Q: The target is a PilZ domain-containing protein from an Acidobacteriota bacterium: MSVRSFPASEQRRSKRVVTKIRASVLVNLKGRVERFPCIVVNRSEGGLRLRGSFRLKRGQGVEISFDDDLLTVQCRVRWVGEGEAGLETV

The starting nanobody, numbered sequentially along its chain, is: QVQLQESGGGLVQAGDSLRLSCTTSGSILRIYSSGWFRQAPGEEREFGASISSGGNTKYADSVKGRFTISRDNAKNTVYLQMNSLKAEDTAVYYCAALGVSRSDPDNVHIYWGQGTQVTVSS

Backbone model:
């Protein structure tokens, strides 16, 4: 029998970088910025690969936000697929 | 591992200029964006400036027109040129980089330097 517990769980209230960063894609739609959660996967060609529930078009300019806009990166959509997209940084 | 090291801080007079440097070392696979943040005593850390891998820059309103961020990829170094310094610019300045290390190649992280003190006296 195994028991799942957190008897020694540590509460991190630090300003230090965490091991996992939440990401969102920011899209400007008619002057309004829409935010969609996403998972970002590194690519060898210096671009980004996104996974998430969003609709993007090839050539579209987007901004990828990390850790609640602490840092962002401007990108252009290179390709789209079902539930994912490939981006190049600009 | 990835390390960021700031340099160039110090004590200056209002109106002076100062140039900060941030050199990245270690097993870096890729950097997507770099930036400078600052924290005055008793305040929260605030955004100052950032530069993307493509060269796009952003600035906080409080430093726009006075600070310039730039990058030298050959030296793995990001600079912050600070002109027309004011007492309110007194803070610890931290560089940060959004990137991927070789030791954790599937995950994007924010890496922070240890900070460099800038003090502007009247």
């Amino acid at each position: 029998m195994s028991v799942r517990s957190f008897p020694a769980s540590e509460q991190r209230r630090s300003k230090r970088v965490v091991t996992k960063i939440r990401a969102s894609v920011l899209v400007n739609l008619k002057g309004r910025v829409e935010r969609f959660p996403c998972i970002v996967v590194n690519r060898s060609e210096g671009g980004l690969r996104l996974r998430g529930s969003f609709r993007l078009k090839r050539g579209q300019g987007v901004e990828i936000s990390f850790d609640d806009d602490l840092l962002t990166v401007q990108c252009r959509v290179r390709w789209v697929g079902e539930g994912e997209a490939g981006l190049e940084t600009v | 591992q990835v390390q960021l090291q700031e340099s160039g801080g110090g004590l200056v007079q209002a109106g002076d200029s100062l140039r900060l440097s941030c050199t990245t070392s270690g097993s870096i696979l890729r950097i997507y964006s770099s930036g400078w943040f600052r924290q005055a005593p008793g305040e929260e850390r605030e955004f100052g400036a950032s530069i993307s891998s493509g060269g796009n820059t952003k600035y906080a309103d409080s430093v726009k027109g006075r600070f310039t961020i730039s990058r030298d990829n050959a030296k793995n170094t990001v600079y912050l040129q600070m002109n027309s310094l004011k007492a309110e610019d007194t803070a610890v300045y931290y560089c940060a980089a959004l990137g991927v290390s070789r030791s954790d190649p599937d995950n994007v992280h924010i890496y922070w330097g240890q900070g460099t003190q800038v003090t502007v006296s009247s």

A: All structures here are computed, and every binding outcome is a prediction drawn from their interfaces, not a measurement.

Q: Would you expect glutamate in place of the binder's Lys58 (CDR2), with phenylalanine in place of Leu98 (CDR3), to destabilise the complex?

A: Yes, it is predicted to be less stable. Neither version has a reliable placement on the target, so contacts cannot explain why. The starting sequence remains the working design.

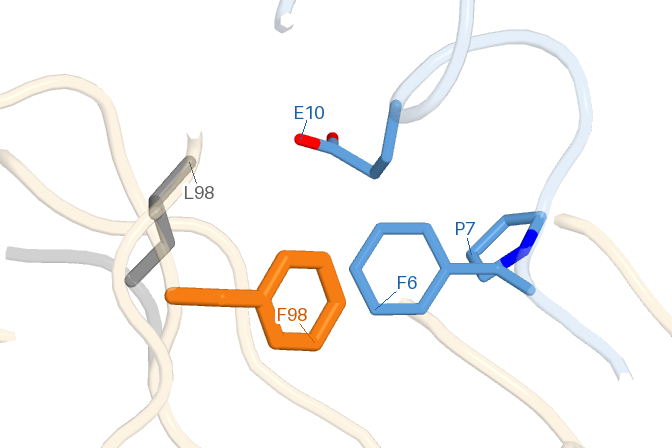
Phenylalanine in place of Leu98, with target Phe6, Pro7 and Glu10 and the old binder overlaid on the new pose (old side chain gray, new orange, target blue). Only one of the repeated predictions is pictured each time, with dashes for its possible hydrogen bonds; a bond that most other predictions lack is treated as absent in the text.

Q: Does phenylalanine in place of Tyr32 (CDR1), with tyrosine in place of Asp106 (CDR3), make the binder stick better?

A: Yes, predicted binding improves greatly, and this becomes the working design. A credible pose appears: Phe32 rests against target Asn42 and Leu48, and Tyr106 forms a backbone-to-backbone hydrogen bond with target Asn42. Losing the hydroxyl may suit the greasy leucine, but neither mutation is tested alone.

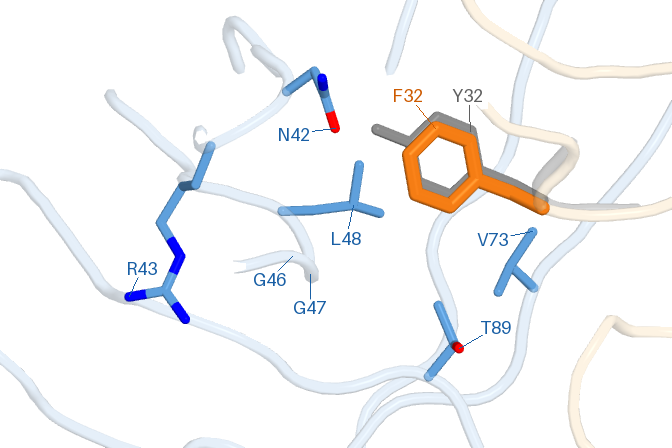
Phenylalanine in place of Tyr32, with target Asn42, Leu48 and Thr89.

Q: What happens with serine in place of Leu29 (CDR1) and threonine in place of Tyr106?

A: Predicted binding goes up, and both mutations join the working design. Leu29 only grazed target Asn42, and serine makes no lasting contact. Thr106 keeps the backbone bond and adds packing on target Val41, plausibly suiting its small branched side chain. Binder Phe32 also reaches target Thr89.

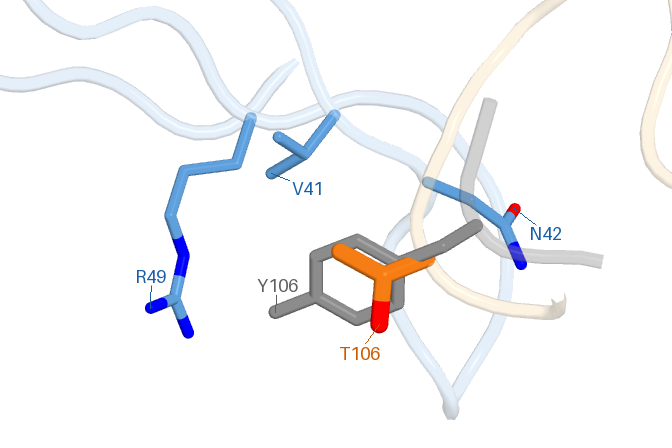
Threonine in place of Tyr106, with target Val41, Asn42 and Arg49.

Q: Is binding better with serine in place of Arg30 (CDR1) and tyrosine in place of Thr106, or not?

A: Not; it is predicted to be far worse, so both are dropped. Arg30 hydrogen-bonded to target Asn42 and the backbone of Arg43, whereas serine only brushes that area. Tyr106 loses target Val41, and binder Ile110 loses target Asp67. These losses may act together.

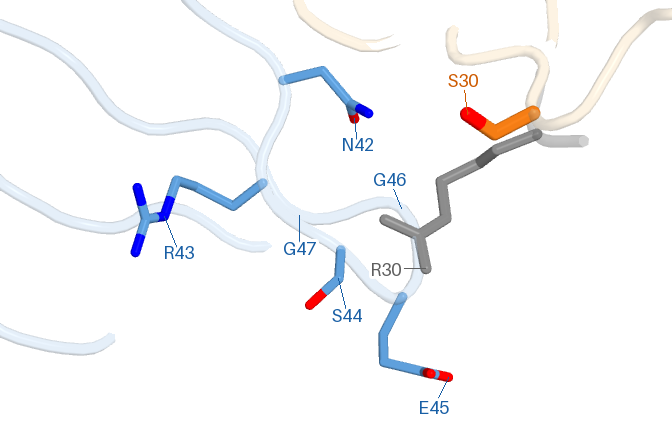
Serine in place of Arg30, with target Asn42, Arg43 and Gly46.

Q: Would you expect isoleucine in place of Gly35 (CDR1), with histidine in place of Asn56 (CDR2), to destabilise the complex?

A: Yes, severely in the prediction, so neither stays. Ile35 gains packing on target Leu70 and Leu71, while His56 loses asparagine's faint contacts with target Gln74 and Val90. The pose shifts and binder Phe37 loses target Leu71, suggesting the added bulk displaces existing packing.

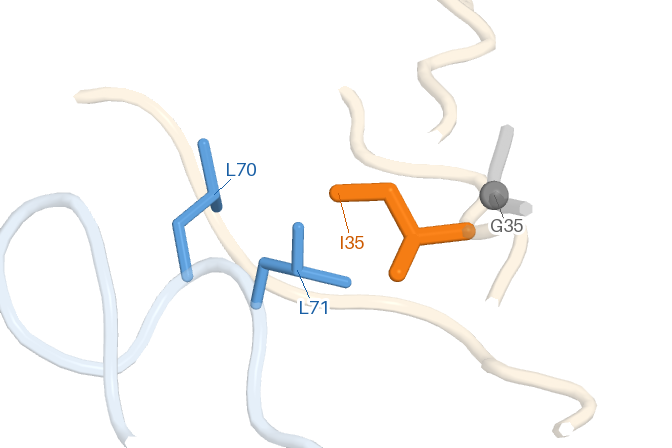
Isoleucine in place of Gly35, with target Leu70 and Leu71.

Q: Does methionine in place of Ser34 (CDR1), with tyrosine in place of Thr106, make the binder stick better?

A: No, predicted binding stays roughly where it was, and the working design stands. Neither residue at 34 steadily touches the target. Tyr106 keeps its backbone bond and trades target Val41 for a hydrogen bond to Arg16, so tyrosine alone probably does not explain the earlier large drop.

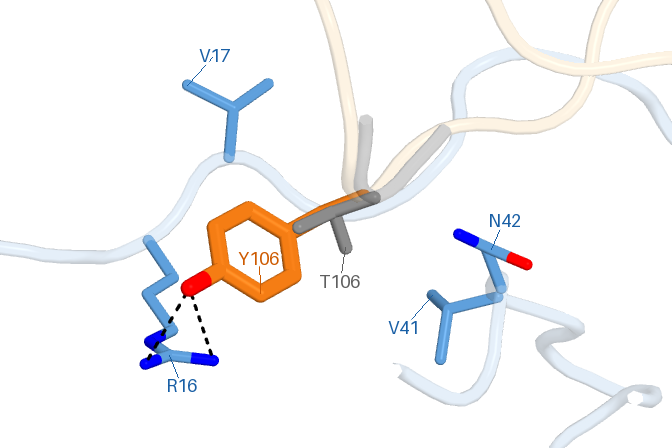
Tyrosine in place of Thr106, with target Arg16, Val41 and Asn42.

Q: What happens with histidine in place of Arg30, phenylalanine in place of Leu98 and proline in place of Val100 (CDR3)?

A: Predicted binding falls sharply, and all are discarded. No reliable pose remains. Arg30's hydrogen bonds, Leu98's packing on target Phe66 and Val100's on target Asn42 are all disturbed at once, so the cause is unresolved.

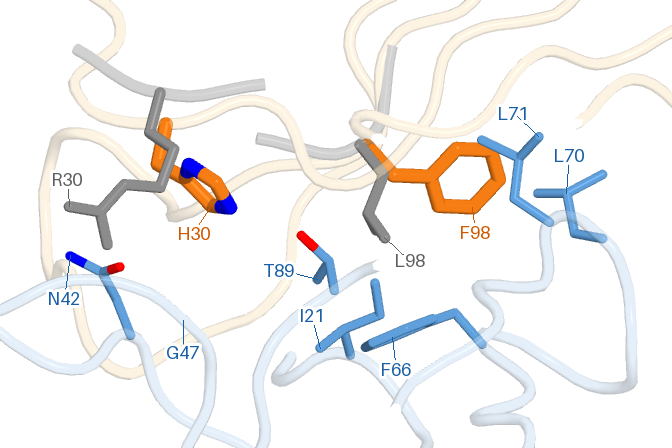
Histidine in place of Arg30 and phenylalanine in place of Leu98, overlaid on the earlier pose, with target Asn42 and Phe66.

Q: Is binding better with glycine in place of Ser50 (CDR2) and valine in place of His109 (CDR3), or not?

A: Not; it is predicted to be much worse, and neither is kept. The pose becomes uncertain, although the original residues only skimmed target Leu71 and Ile21, respectively. Contacts do not explain this.

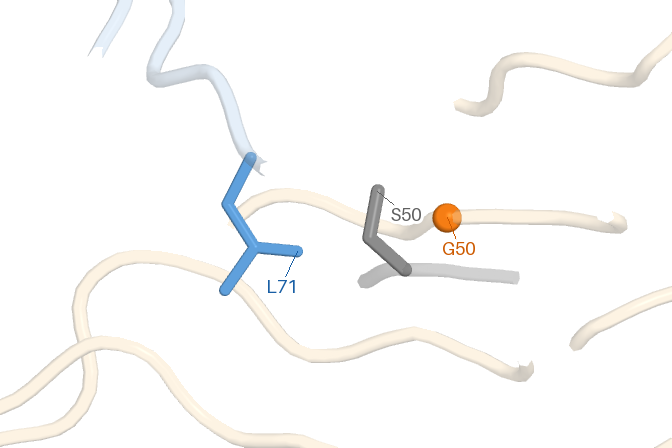
Glycine in place of Ser50, with target Leu71.

Q: Would you expect serine in place of Gly54 (CDR2), with tyrosine in place of Asn56, to destabilise the complex?

A: Yes, a large loss is predicted, with no dependable pose, so both go. Both original residues lightly touched target Val90. Larger side chains may crowd that spot, or the loop may need glycine's flexibility.

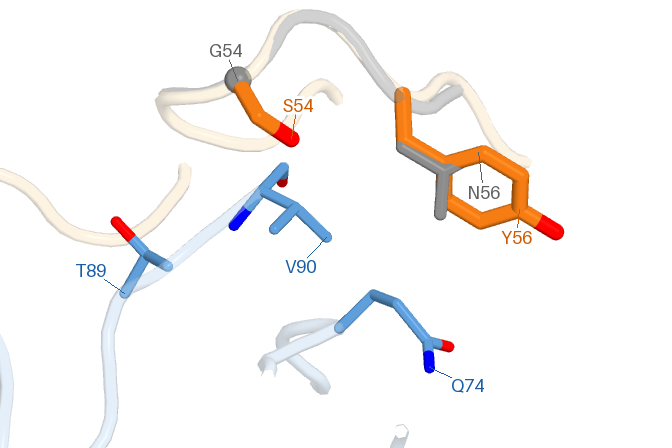
Tyrosine in place of Asn56 and serine in place of Gly54, overlaid on the earlier pose, with target Gln74, Thr89 and Val90.

Q: Does glutamate in place of Thr106, with valine in place of Ile110 (CDR3), make the binder stick better?

A: No, predicted binding is far worse, and the working design holds. Glu106 keeps the backbone bond but loses target Val41. Ile110 covered target Ile21, Asp67, Leu70 and Leu71; the shorter valine reaches only Ile21 and Leu71. Thinner hydrophobic packing is a plausible cause.

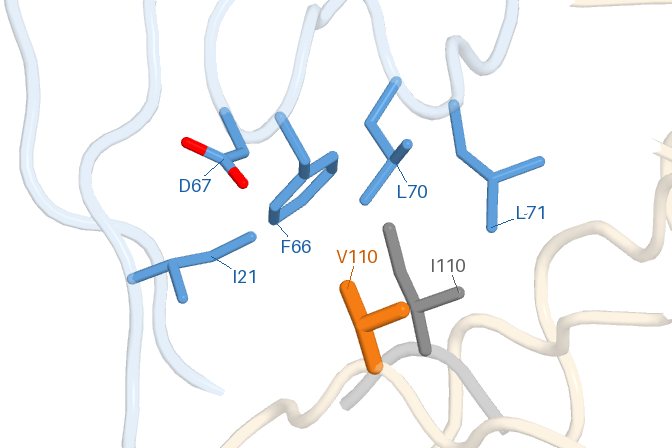
Valine in place of Ile110, with target Ile21, Asp67, Leu70 and Leu71.

Q: What happens with asparagine in place of Lys58, proline in place of Val108 (CDR3) and valine in place of Ile110?

A: Predicted binding goes down, so none is retained. Neutral asparagine loses lysine's salt bridge to target Glu63 and hydrogen bond to Thr72. As the pose shifts, position 108 moves from target Val41 to Phe66, and Val110 hardly meets the target. Any of these could contribute.

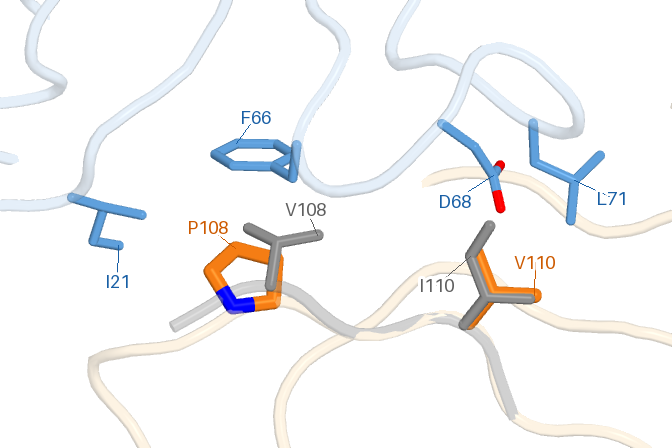
Valine in place of Ile110 and proline in place of Val108, with target Ile21, Phe66 and Leu71 and the old binder overlaid on the new pose.

Q: Is binding better with serine in place of Arg30, alanine in place of Ser33 (CDR1) and serine in place of Val100, or not?

A: Better, the prediction says, and all three enter the working design. Ser30 retains a hydrogen bond to target Asn42, Ser100 adds one that valine's side chain could not, and Ala33 just brushes target Val73. Binder Phe32 and Val108 also pack against that asparagine. Small polar groups seem to suit it, although Ser30's earlier showing suggests context matters.

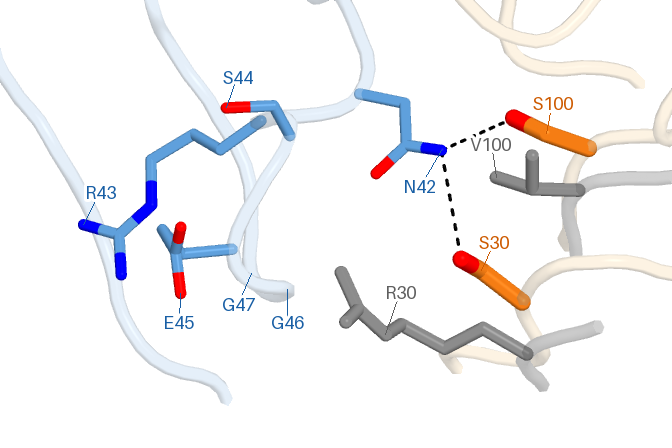
Serine in place of both Arg30 and Val100, with target Asn42, Arg43 and Gly46.

Q: Would you expect arginine in place of Ser30, histidine in place of Ala33 and aspartate in place of Thr106 to destabilise the complex?

A: Yes, greatly in the model, so none stays. Arg30 bonds to target Gly46 instead of Asn42, His33 wedges against target Leu71 and Val73, and Asp106 loses target Val41. The pose shifts, pulling binder Phe32 and Ser100 off target Asn42, which probably outweighs the gains.

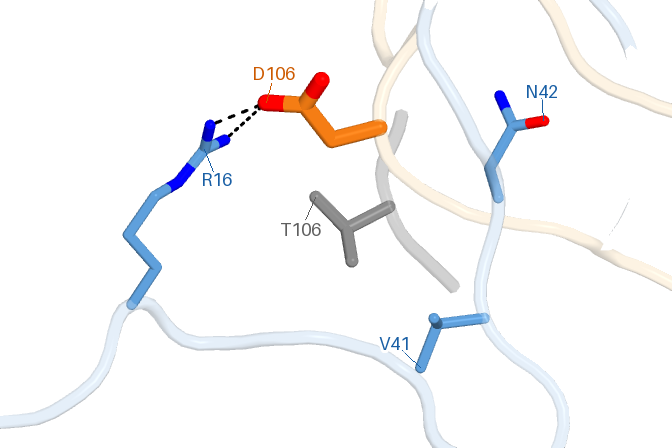
Aspartate in place of Thr106, with target Arg16, Val41 and Asn42.

Q: Does histidine in place of Ser52 (CDR2), with alanine in place of Ile110, make the binder stick better?

A: No, predicted binding is much worse, with no trustworthy pose, and both are dropped. Ser52 hydrogen-bonded to target Val90's backbone, where a ring may not fit. Alanine is probably too short to replace isoleucine's packing on target Ile21 and Leu70.

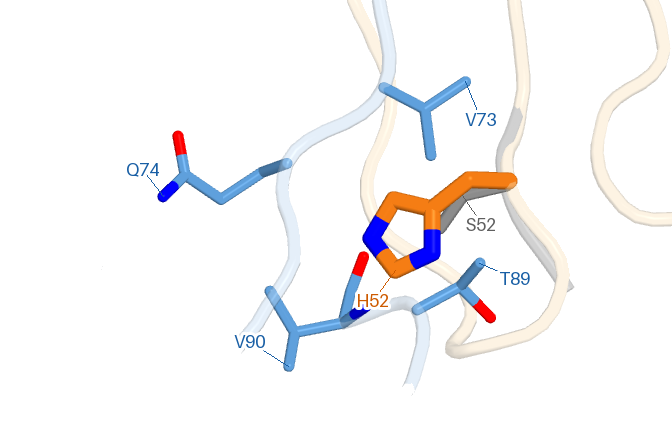
Histidine in place of Ser52, overlaid on the earlier pose, with target Thr89 and Val90.

Q: What happens with leucine in place of both Ser50 and Ser52?

A: Predicted binding drops steeply and the pose becomes unreliable, so the serines stay. Leucine's side chain cannot supply Ser52's hydrogen bond to target Val90, and may be too bulky where Ser50 grazed target Leu71.

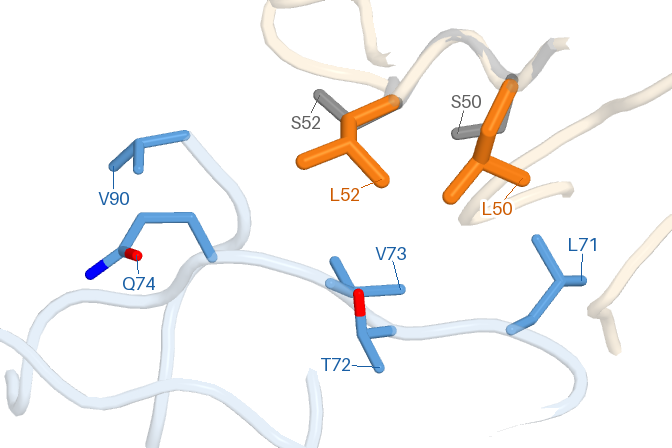
Leucine in place of Ser52 and Ser50, overlaid on the earlier pose, with target Leu71 and Val90.

Q: Is binding better with asparagine in place of Ser29 and histidine in place of Ile110, or not?

A: Not; it is predicted to be far worse, and neither is kept. Position 29 still only skims target Asn42. His110 leaves target Ile21 and bonds to Leu71's backbone, while the pose shifts and binder Ser53 loses its bond to target Thr89. A polar ring may suit this greasy patch poorly.

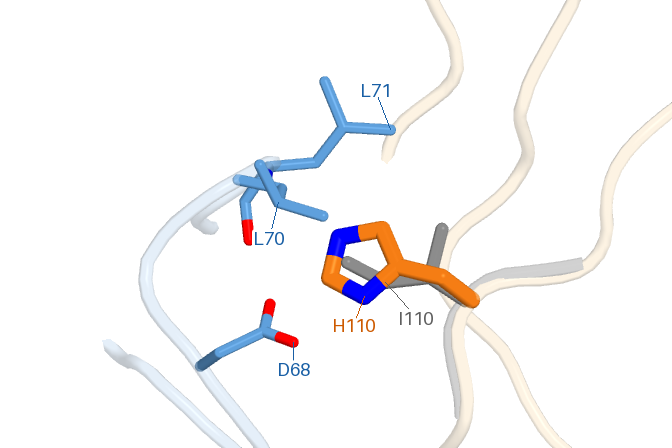
Histidine in place of Ile110, with target Asp68, Leu70 and Leu71 and the old binder overlaid on the new pose.

Q: Would you expect phenylalanine in place of Ala33, with arginine in place of Gly54, to destabilise the complex?

A: Yes, a large loss is predicted, so both go. Light touches become packing: Phe33 on target Leu71 and Val73, Arg54 on target Val90. But the pose moves, and binder Ser30, Phe32 and Ser100 lose target Asn42. Bulk again seems to cost more than it gains.

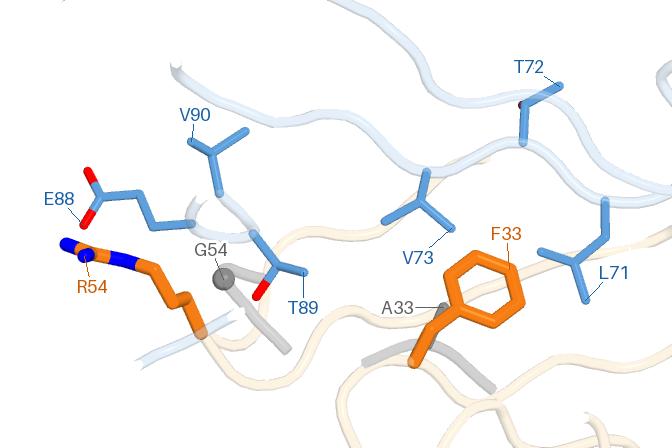
Arginine in place of Gly54 and phenylalanine in place of Ala33, with target Leu71, Val73 and Val90.

Q: Does alanine in place of Ser53 (CDR2), with lysine in place of Ser100, make the binder stick better?

A: No, predicted binding is far worse, without a credible pose, and neither is adopted. The mutations remove hydroxyls that bonded to target Thr89 and Asn42, respectively, and either loss could matter.

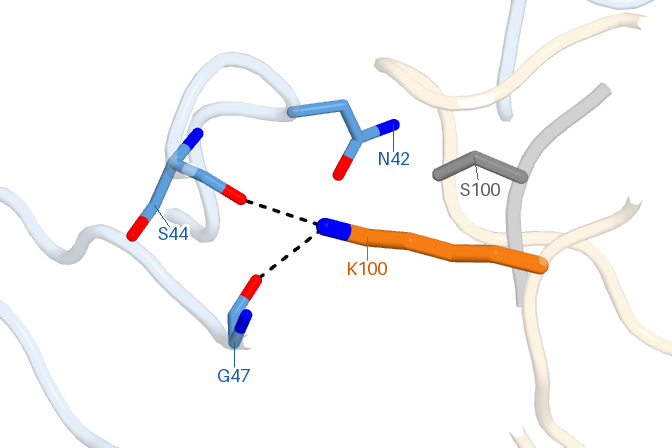
Lysine in place of Ser100, with target Asn42, Ser44 and Gly47.

Q: What happens with arginine in place of Ser50 and proline in place of Ser100?

A: Predicted binding falls heavily, no firm pose emerges, and the working design stands. Arginine may crowd target Leu71, while proline lacks serine's hydroxyl for target Asn42 and could distort CDR3.

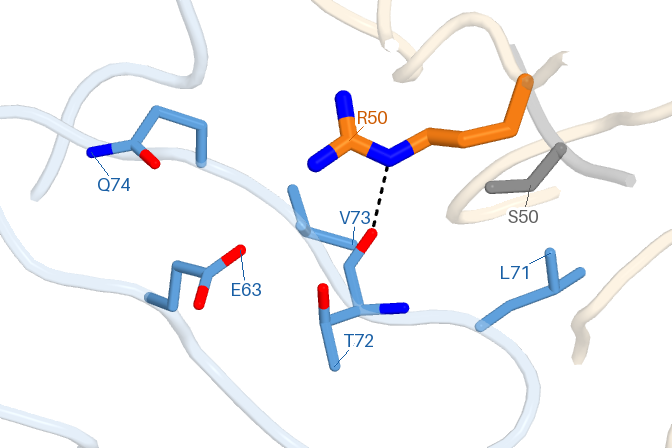
Arginine in place of Ser50, with target Glu63, Leu71 and Thr72.

Q: Which design is best overall?

A: The working design, carrying Ser29, Ser30, Phe32, Ala33, Ser100 and Thr106, has a confidently modelled interface and is predicted to bind far better than the start: QVQLQESGGGLVQAGDSLRLSCTTSGSISSIFASGWFRQAPGEEREFGASISSGGNTKYADSVKGRFTISRDNAKNTVYLQMNSLKAEDTAVYYCAALGSSRSDPTNVHIYWGQGTQVTVSS

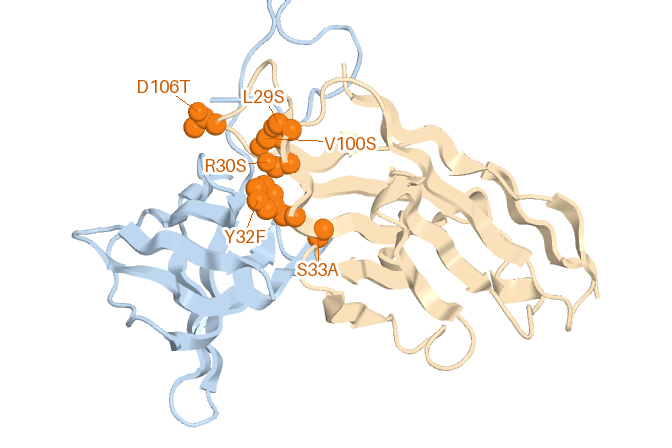
The final complex, with the target pale blue, the binder pale orange and side chains that differ from the start as orange spheres.

Q: What does this target want from a binder?

A: The predictions favor surrounding target Asn42 with small hydroxyl side chains at binder positions 30 and 100, backbone hydrogen bonds from Pro105 and Thr106, and Phe32's ring, which also covers target Leu48. Binder Thr106 and Val108 pack on target Val41, though tyrosine can be tolerated at 106.

They also favor hydrophobic cover for target Ile21, Phe66, Leu70 and Leu71, supplied by binder Ile110, Leu98 and framework Phe37 and Trp112. In CDR2, Ser52 and Ser53 bond to target Val90 and Thr89, while Lys58's positive charge meets target Glu63.

They disfavor bulk at binder positions 33, 35, 50, 52 and 54, shorter or polar replacements for Ile110, and acids at 106. These mutations all come in combinations, so each preference is an inference.